Designing a minibinder against ribosomal protein bS20

A lone histidine sits in a loop at this binding site, with arginines and a lysine on the neighbouring helices. The target is small ribosomal subunit protein bS20 from an unclassified member of candidate division Zixibacteria, and the binder is a helical miniprotein of 75 residues. All structures and binding effects here come from computation, not experiment.

Target sequence: MPSHKSCKKRMKTSQAERMRNRGFRSRMSRVIKELRACTNRADADRKLKNAISIIDKAAQRNIIHKNKAANDKSKLTIFTSRLSE

Starting binder: MSEEEREELREIIEEIMSIVDDIHFELQLRLEELEDKAEEEGNEELAKKVERLSERADLIYEPIMNFLSALLKAA

Structure prediction before any mutation:
Amino acid sequence: MPSHKSCKKRMKTSQAERMRNRGFRSRMSRVIKELRACTNRADADRKLKNAISIIDKAAQRNIIHKNKAANDKSKLTIFTSRLSE
Amino acid sequence: MSEEEREELREIIEEIMSIVDDIHFELQLRLEELEDKAEEEGNEELAKKVERLSERADLIYEPIMNFLSALLKAA
């Protein structure tokens, strides 16, 4: 029976990634929800920068696909641009 | 198929991919919340069941997105 060193590495890495990524979706969801609750542009612009950073990190960590990251950033940027002030 | 019909098909495929992405994100978010709660309450059996469901959801999501991406590229 061949050694499965690479198989053991994959299992360990997957568990470590899951532990490291736990809570990231919740954080992303919360940041987006808080941004969408903004009614003035100044507050939304500040929150948008943070939301973009979190969405980009989620894509880098393979928590979301790059297509979702691009779509979410576009939607939030448009939302923010339509707020008064 | 006309070029106009091809463009409409691409738009539909992209919309479906966006919907699938959003559903998968929400599903995993809710499963992670349940897994976290089960672990905090010491319910290891529920936590393991939720982990298995999350893994199976990933296994279903991947080929769906691969198929849609291939359709988009072919259109």

The binder's first helix makes most of the starting contacts, reaching from the target's K68 past its R25 to its R22, while the second helix touches the target's H65. Each variant is built on the incumbent, the best design so far, and compared with it. Target residues are always identified as such; all others belong to the binder.

Variant 1 is D22K+F25W+E39Q. D22 and E39 form salt bridges with the target's K68 and R22 respectively, and F25 rests against the target's R25, M28, I64 and K68. The combination is predicted to weaken binding greatly. No reliable pose emerges, so new contacts are unknown. Losing two acids and adding a lysine plausibly suits this basic surface poorly, and tryptophan may be too bulky.

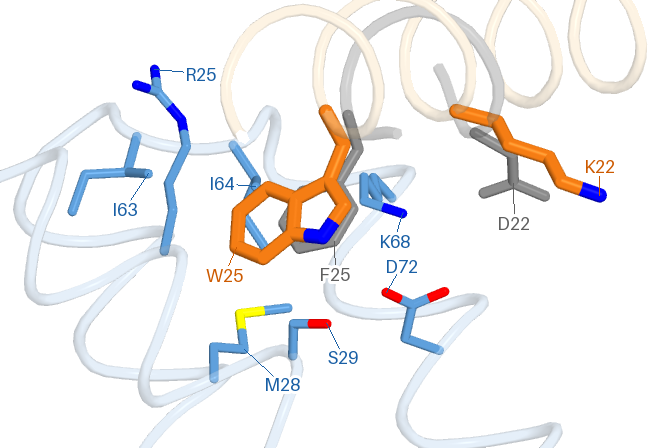
F25W and D22K near the target's R25, M28, I64 and K68, with old side chains gray, new ones orange and target residues blue. In every panel, a dashed line is a polar contact in that particular model; the description keeps to bonds found in a majority of the models.

Variant 2, F25N+L29Q, changes F25 along with L29, which lies against the target's R25 and S26. It ranks far worse and cannot be placed with confidence. Both edits trade hydrophobic side chains for amides, which probably strips the middle of the interface of its nonpolar packing.

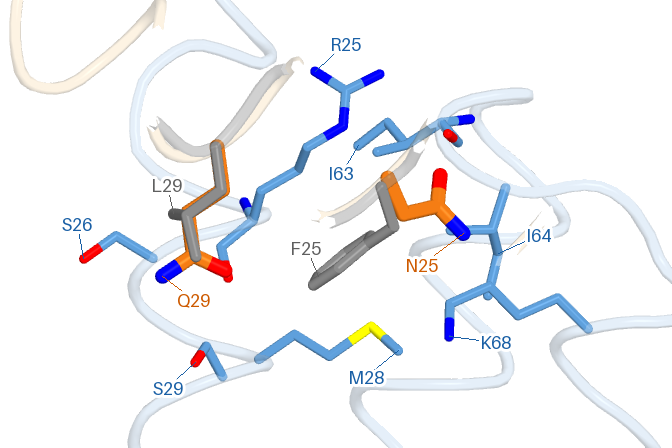
F25N and L29Q overlaid on the incumbent's pose, beside the target's R25, S26, M28 and I64.

Variant 3 combines S18E+D36N+E39R. S18 only grazes the target's N71 and K75, while D36 and E39 both pair with the target's R22. The set is predicted to be deleterious. E18 meets the target's N71 and gains a salt bridge to its K75, but N36 offers the target's R22 just a hydrogen bond, and R39 puts a positive charge beside that arginine. The losses there seem to outweigh the new ion pair.

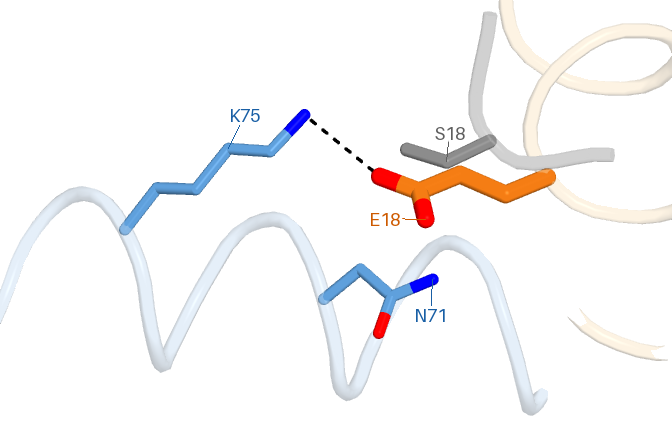
S18E with the target's N71 and K75.

Variant 4 carries D21E+F25Q+E39L. D21 leans on the target's K68, F25 fills the patch around the target's M28 and I64, and E39 pairs with the target's R22. Predicted binding is much weaker, with no dependable pose. Losing the aromatic ring and a salt bridge could account for that, leaving the effect of the longer acid unclear.

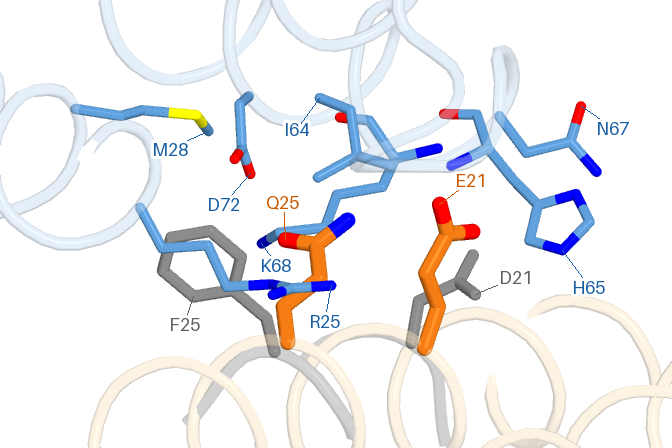
F25Q and D21E superimposed on the incumbent's pose, near the target's R25, I64, H65 and K68.

Variant 5 is E14N+D21N. E14 has no lasting contact with the target, and D21 touches only the target's K68. The pair is predicted to strengthen binding greatly, and this becomes the incumbent. N21 lies against the target's H65 and K68 and hydrogen-bonds to its N67. The target's N67 also gains packing from M17, a backbone hydrogen bond with S18 and a light touch from N14. Neutral amides, which can donate hydrogen bonds as well as accept them, may let the helix settle closer, though the two edits cannot be judged separately.

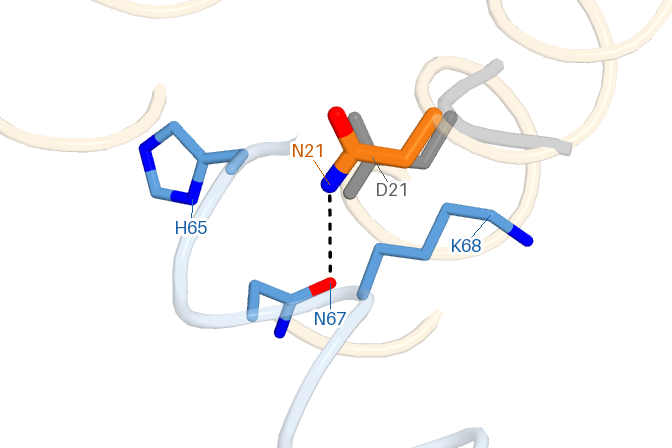
D21N with the target's H65, N67 and K68.

Variant 6 introduces Q28Y+S69N. Q28 sits against the target's R25, and S69 hardly reaches the target's H65. It ranks far below the incumbent and yields no trustworthy pose. Tyrosine may crowd the arginine, but the contacts do not settle the cause.

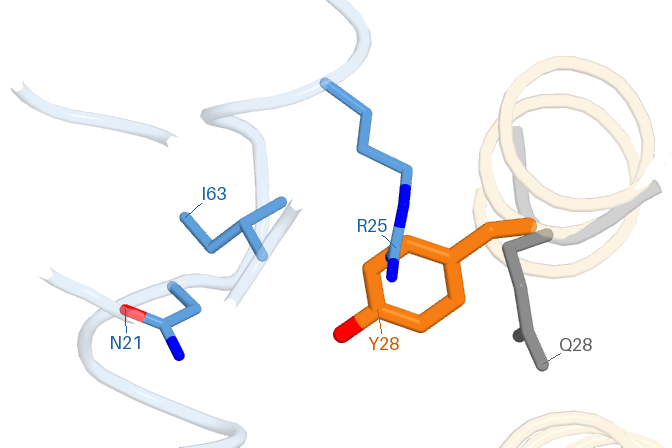
Q28Y overlaid on the incumbent's pose, near the target's N21, R25 and I63.

Variant 7 makes three conservative edits, N21Q+E32D+E55D. N21 contacts the target's H65, N67 and K68, E32 pairs with the target's R25, and E55 rests on the target's R18. Together they are predicted to be strongly deleterious. D32 and D55 form salt bridges with those same arginines, and Q21 hydrogen-bonds to the backbone of the target's K68. However, position 21 loses the target's H65 and N67, and M17 and S18 also let go of that asparagine. Glutamine's extra methylene may push this stretch of helix out of place.

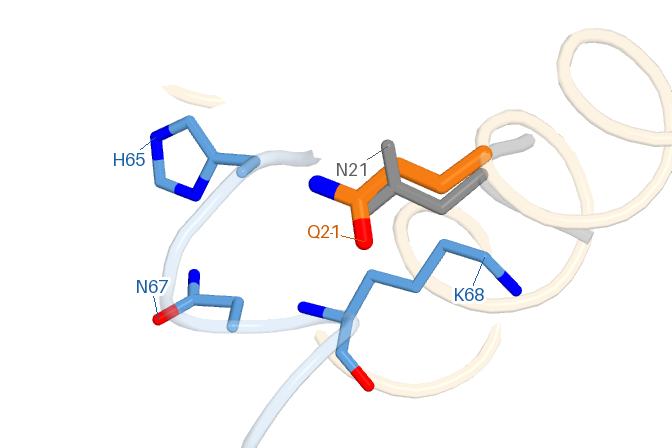
N21Q beside the target's H65, N67 and K68.

Variant 8, N21D+E55M+S69A, alters N21 at the target's H65, N67 and K68, E55 at the target's R18, and S69 at the fringe of the target's H65. The result ranks worse. M55 shifts to the target's M11 and Q15, and A69 makes no stable contact. D21 keeps the packing but not the hydrogen bond to the target's N67, which M17 and S18 release too. Aspartate matches asparagine in size, so its lack of a side-chain donor is one likely contributor.

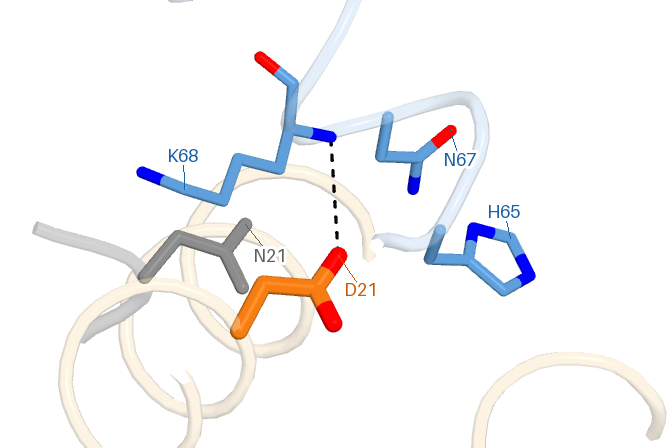
N21D with the target's H65, N67 and K68.

Variant 9 edits the second helix with E55N+Y61W+M65L. E55 touches the target's R18, M65 lies against the target's H65, and Y61 now only brushes that histidine. These edits are predicted to weaken binding. L65 preserves the histidine contact, but N55 scarcely reaches the arginine, W61 finds no steady partner, and S18 loses its backbone hydrogen bond to the target's N67. The interface appears to thin without gaining anything.

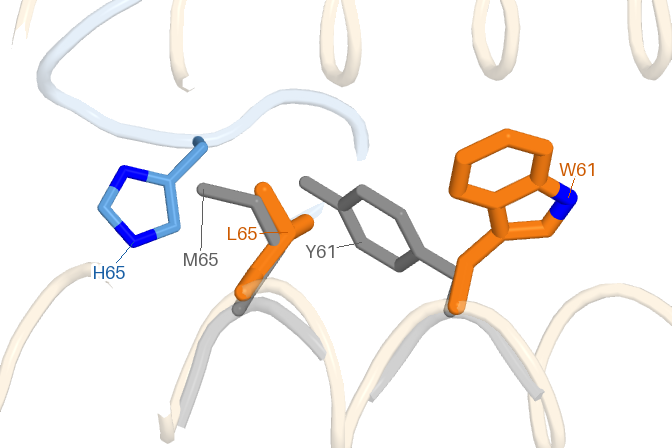
M65L and Y61W near the target's H65.

Variant 10 is S18D+N21D. S18 hydrogen-bonds to the target's N71 and, through backbone, to its N67, while N21 contacts the target's H65, N67 and K68. A large drop in binding is predicted. D18 touches the target's N71 and forms a salt bridge with its K75, but D21 retains only the target's K68. As in variant 3, an ion pair with the target's K75 does not seem to repay what is lost elsewhere.

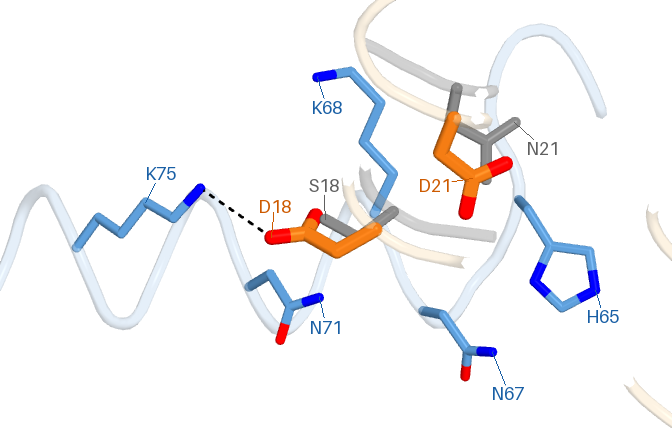
N21D and S18D among the target's H65, N67, K68, N71 and K75.

Variant 11 brings S18K+L29V+E35L. S18 bonds to the target's N67 and N71, L29 covers the target's R25 and S26, and E35 pairs with the target's R22. It ranks much worse, and its pose is uncertain. Each edit has a possible cost: lysine adds positive charge near the target's K75, valine has less reach than leucine, and L35 cannot form a salt bridge.

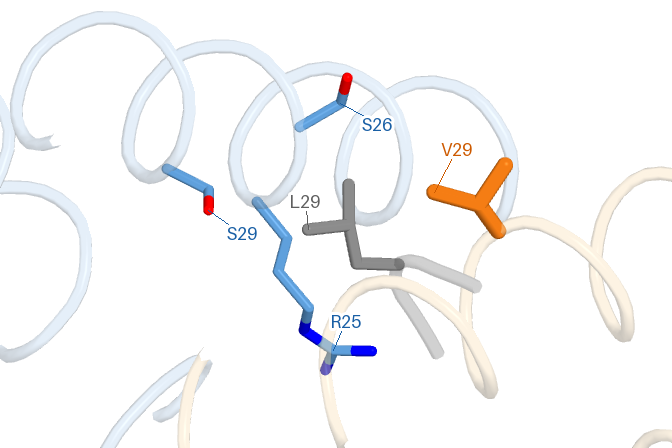
L29V beside the target's R25, S26 and S29.

Variant 12, E32I+E55D, replaces E32, the salt-bridge partner of the target's R25, and E55, which rests on the target's R18. The pair is predicted to be highly deleterious, and no convincing pose results. Isoleucine cannot balance the arginine's charge, a plausible cause, although E55D also appears in the poorly ranked variant 7.

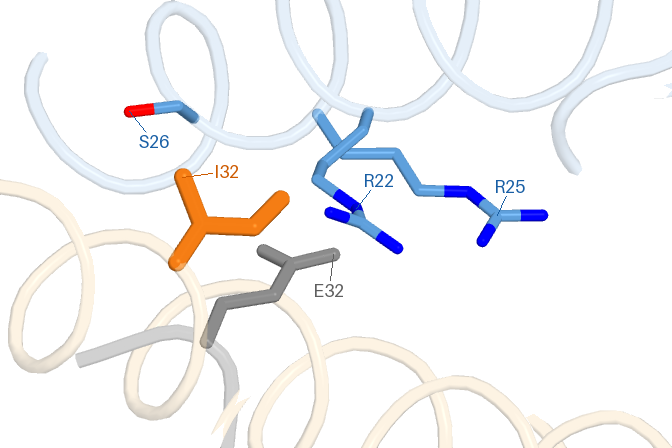
E32I near the target's R22, R25 and S26.

Variant 13 is M17L+S18A+N21S. All three old residues contact the target's N67; S18 also bonds to the target's N71, and N21 touches its H65 and K68. The trio is predicted to be beneficial and joins N14 in the new incumbent. S21 keeps the packing and hydrogen-bonds to the backbone of the target's H65. L17 moves onto that histidine, while A18 lies against the target's N67, which now hydrogen-bonds with N14. D58 gains a salt bridge to the target's R18, though D22 loses one to the target's K75. Smaller side chains at 18 and 21 may allow a snugger fit, but the gain belongs to the set.

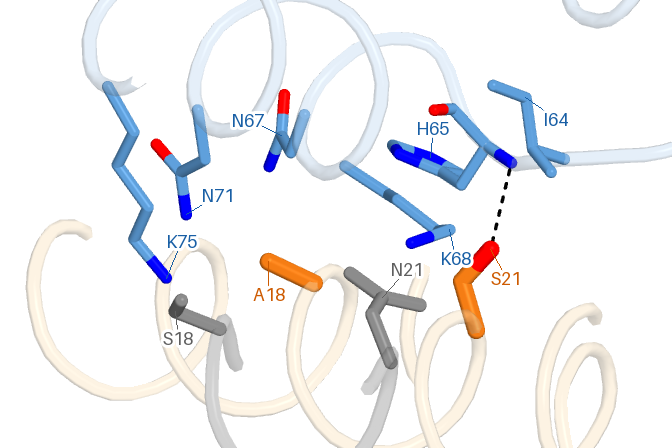
N21S and S18A with the target's H65, N67, K68 and N71.

Variant 14 applies N14F+D22W+E35Q. N14 hydrogen-bonds to the target's N67, and D22 and E35 pair with the target's K68 and R22 respectively. Binding is predicted to weaken sharply, and the binder finds no clear position. Giving up a polar side-chain bond and two salt bridges, while adding two large rings, probably costs both attraction and fit.

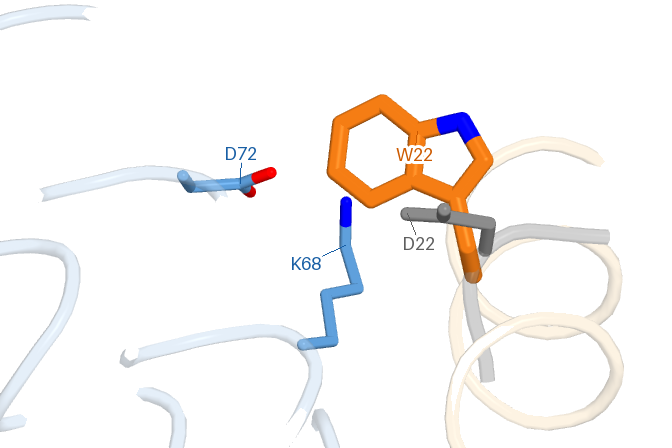
D22W superimposed on the incumbent's pose, near the target's K68 and D72.

Variant 15 is F25K+E51K+D58R. F25 nestles among the target's R25, M28, I63, I64 and K68, while D58 pairs with the target's R18 and E51 skims it. This ranks far worse, with no reliable pose. Three new positive charges facing basic residues make repulsion a likely reason, on top of the missing ring.

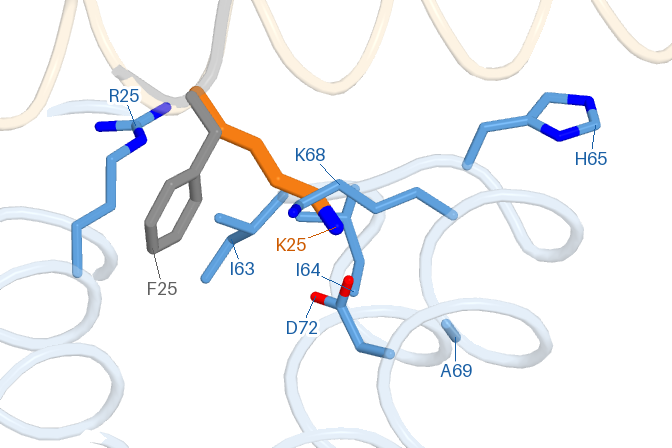
F25K overlaid on the incumbent's pose, near the target's R25, I63, I64 and K68.

Variant 16, Q28I+E32G, changes two partners of the target's R25: Q28 lies against it and E32 pairs with its charge. The predicted effect is strongly deleterious, and the pose is unresolved. Glycine removes the salt bridge and tends to destabilize helices, either of which could contribute.

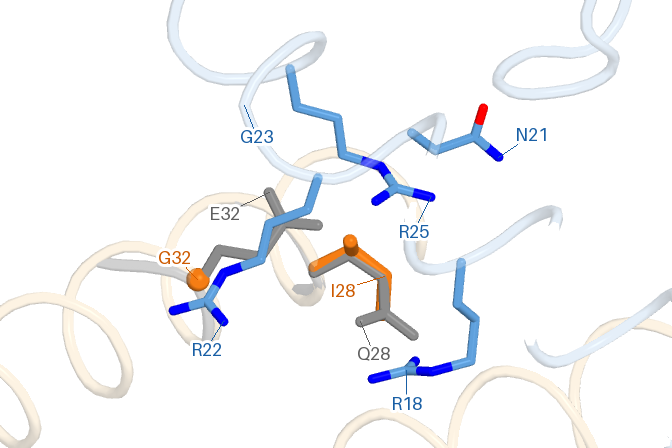
E32G and Q28I superimposed on the incumbent's pose, near the target's R22 and R25.

Variant 17 exchanges residue types with L17F+F25L. L17 touches the target's H65, and F25 occupies the patch around the target's M28, I63 and I64. It ranks far worse and cannot be confidently placed. Both positions stay hydrophobic, so shape seems to matter: leucine may underfill the patch, or phenylalanine may crowd the histidine.

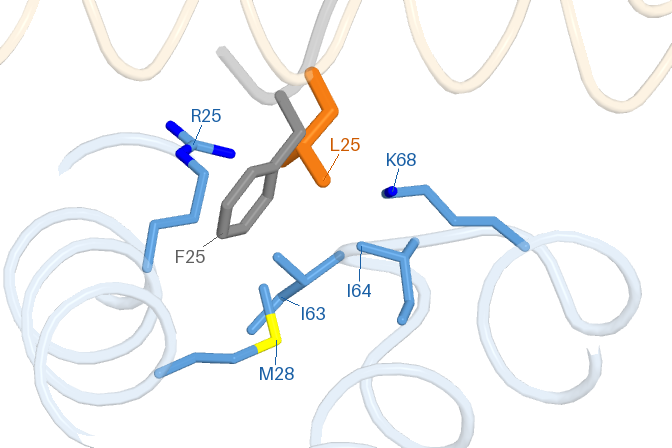
F25L with the target's R25, M28, I63, I64 and K68.

Variant 18 is S21D+D36Q. S21 bonds to the backbone of the target's H65 and touches its K68, and D36 pairs with the target's R22. The edits are predicted to weaken binding considerably. D21 contacts only the lysine, and Q36 barely reaches the arginine. E51 gains a salt bridge to the target's R18, but N14 parts from the target's N67 and L17 from its H65. Aspartate cannot donate to a backbone carbonyl as serine can, which may loosen this whole region.

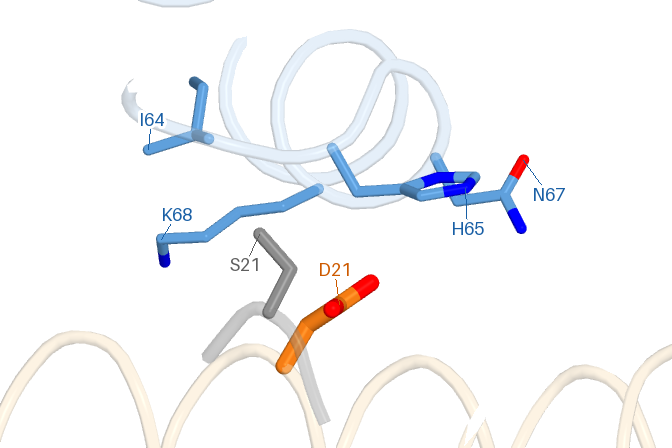
S21D beside the target's I64, H65, N67 and K68.

The best design overall is variant 13, which differs from the start by E14N+M17L+S18A+D21S. It ranks far better than the starting binder, and its predicted interface is confident.

Final binder: MSEEEREELREIINEILAIVSDIHFELQLRLEELEDKAEEEGNEELAKKVERLSERADLIYEPIMNFLSALLKAA

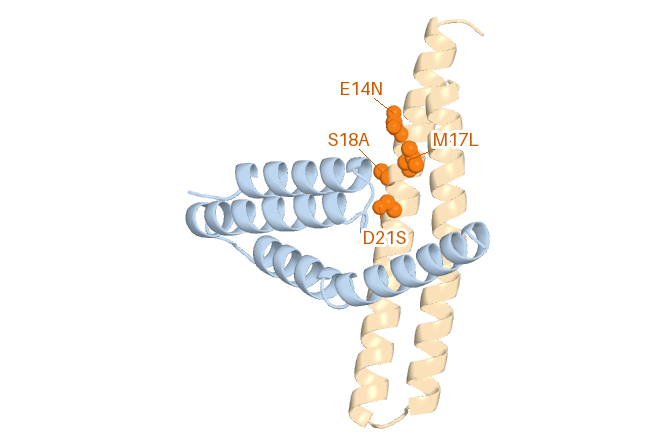
The final complex, with the target pale blue, the binder pale orange and side chains that differ from the start as orange spheres.

Every variant combines edits, so what this target wants is inferred from patterns. Around the target's H65 and N67, the predictions favor uncharged residues: asparagine at 14, leucine at 17, alanine at 18, and a short hydrogen-bond donor at 21, either serine or asparagine. They disfavor acids or glutamine at 21 and charged residues at 18, even when a new salt bridge forms.

In the middle, the predictions favor F25 against the target's M28, I63 and I64, with Q28 and L29 alongside the target's R25. Every variant that replaces F25 ranks far worse, whether the substitute is larger, smaller, polar or charged.

Around that core, they favor acids facing basic residues: D22 for the target's K68, E32 for its R25, E35, D36 and E39 for its R22, and D58 for its R18. The changes to avoid are neutralizing or reversing those charges and adding bulky rings along the first helix.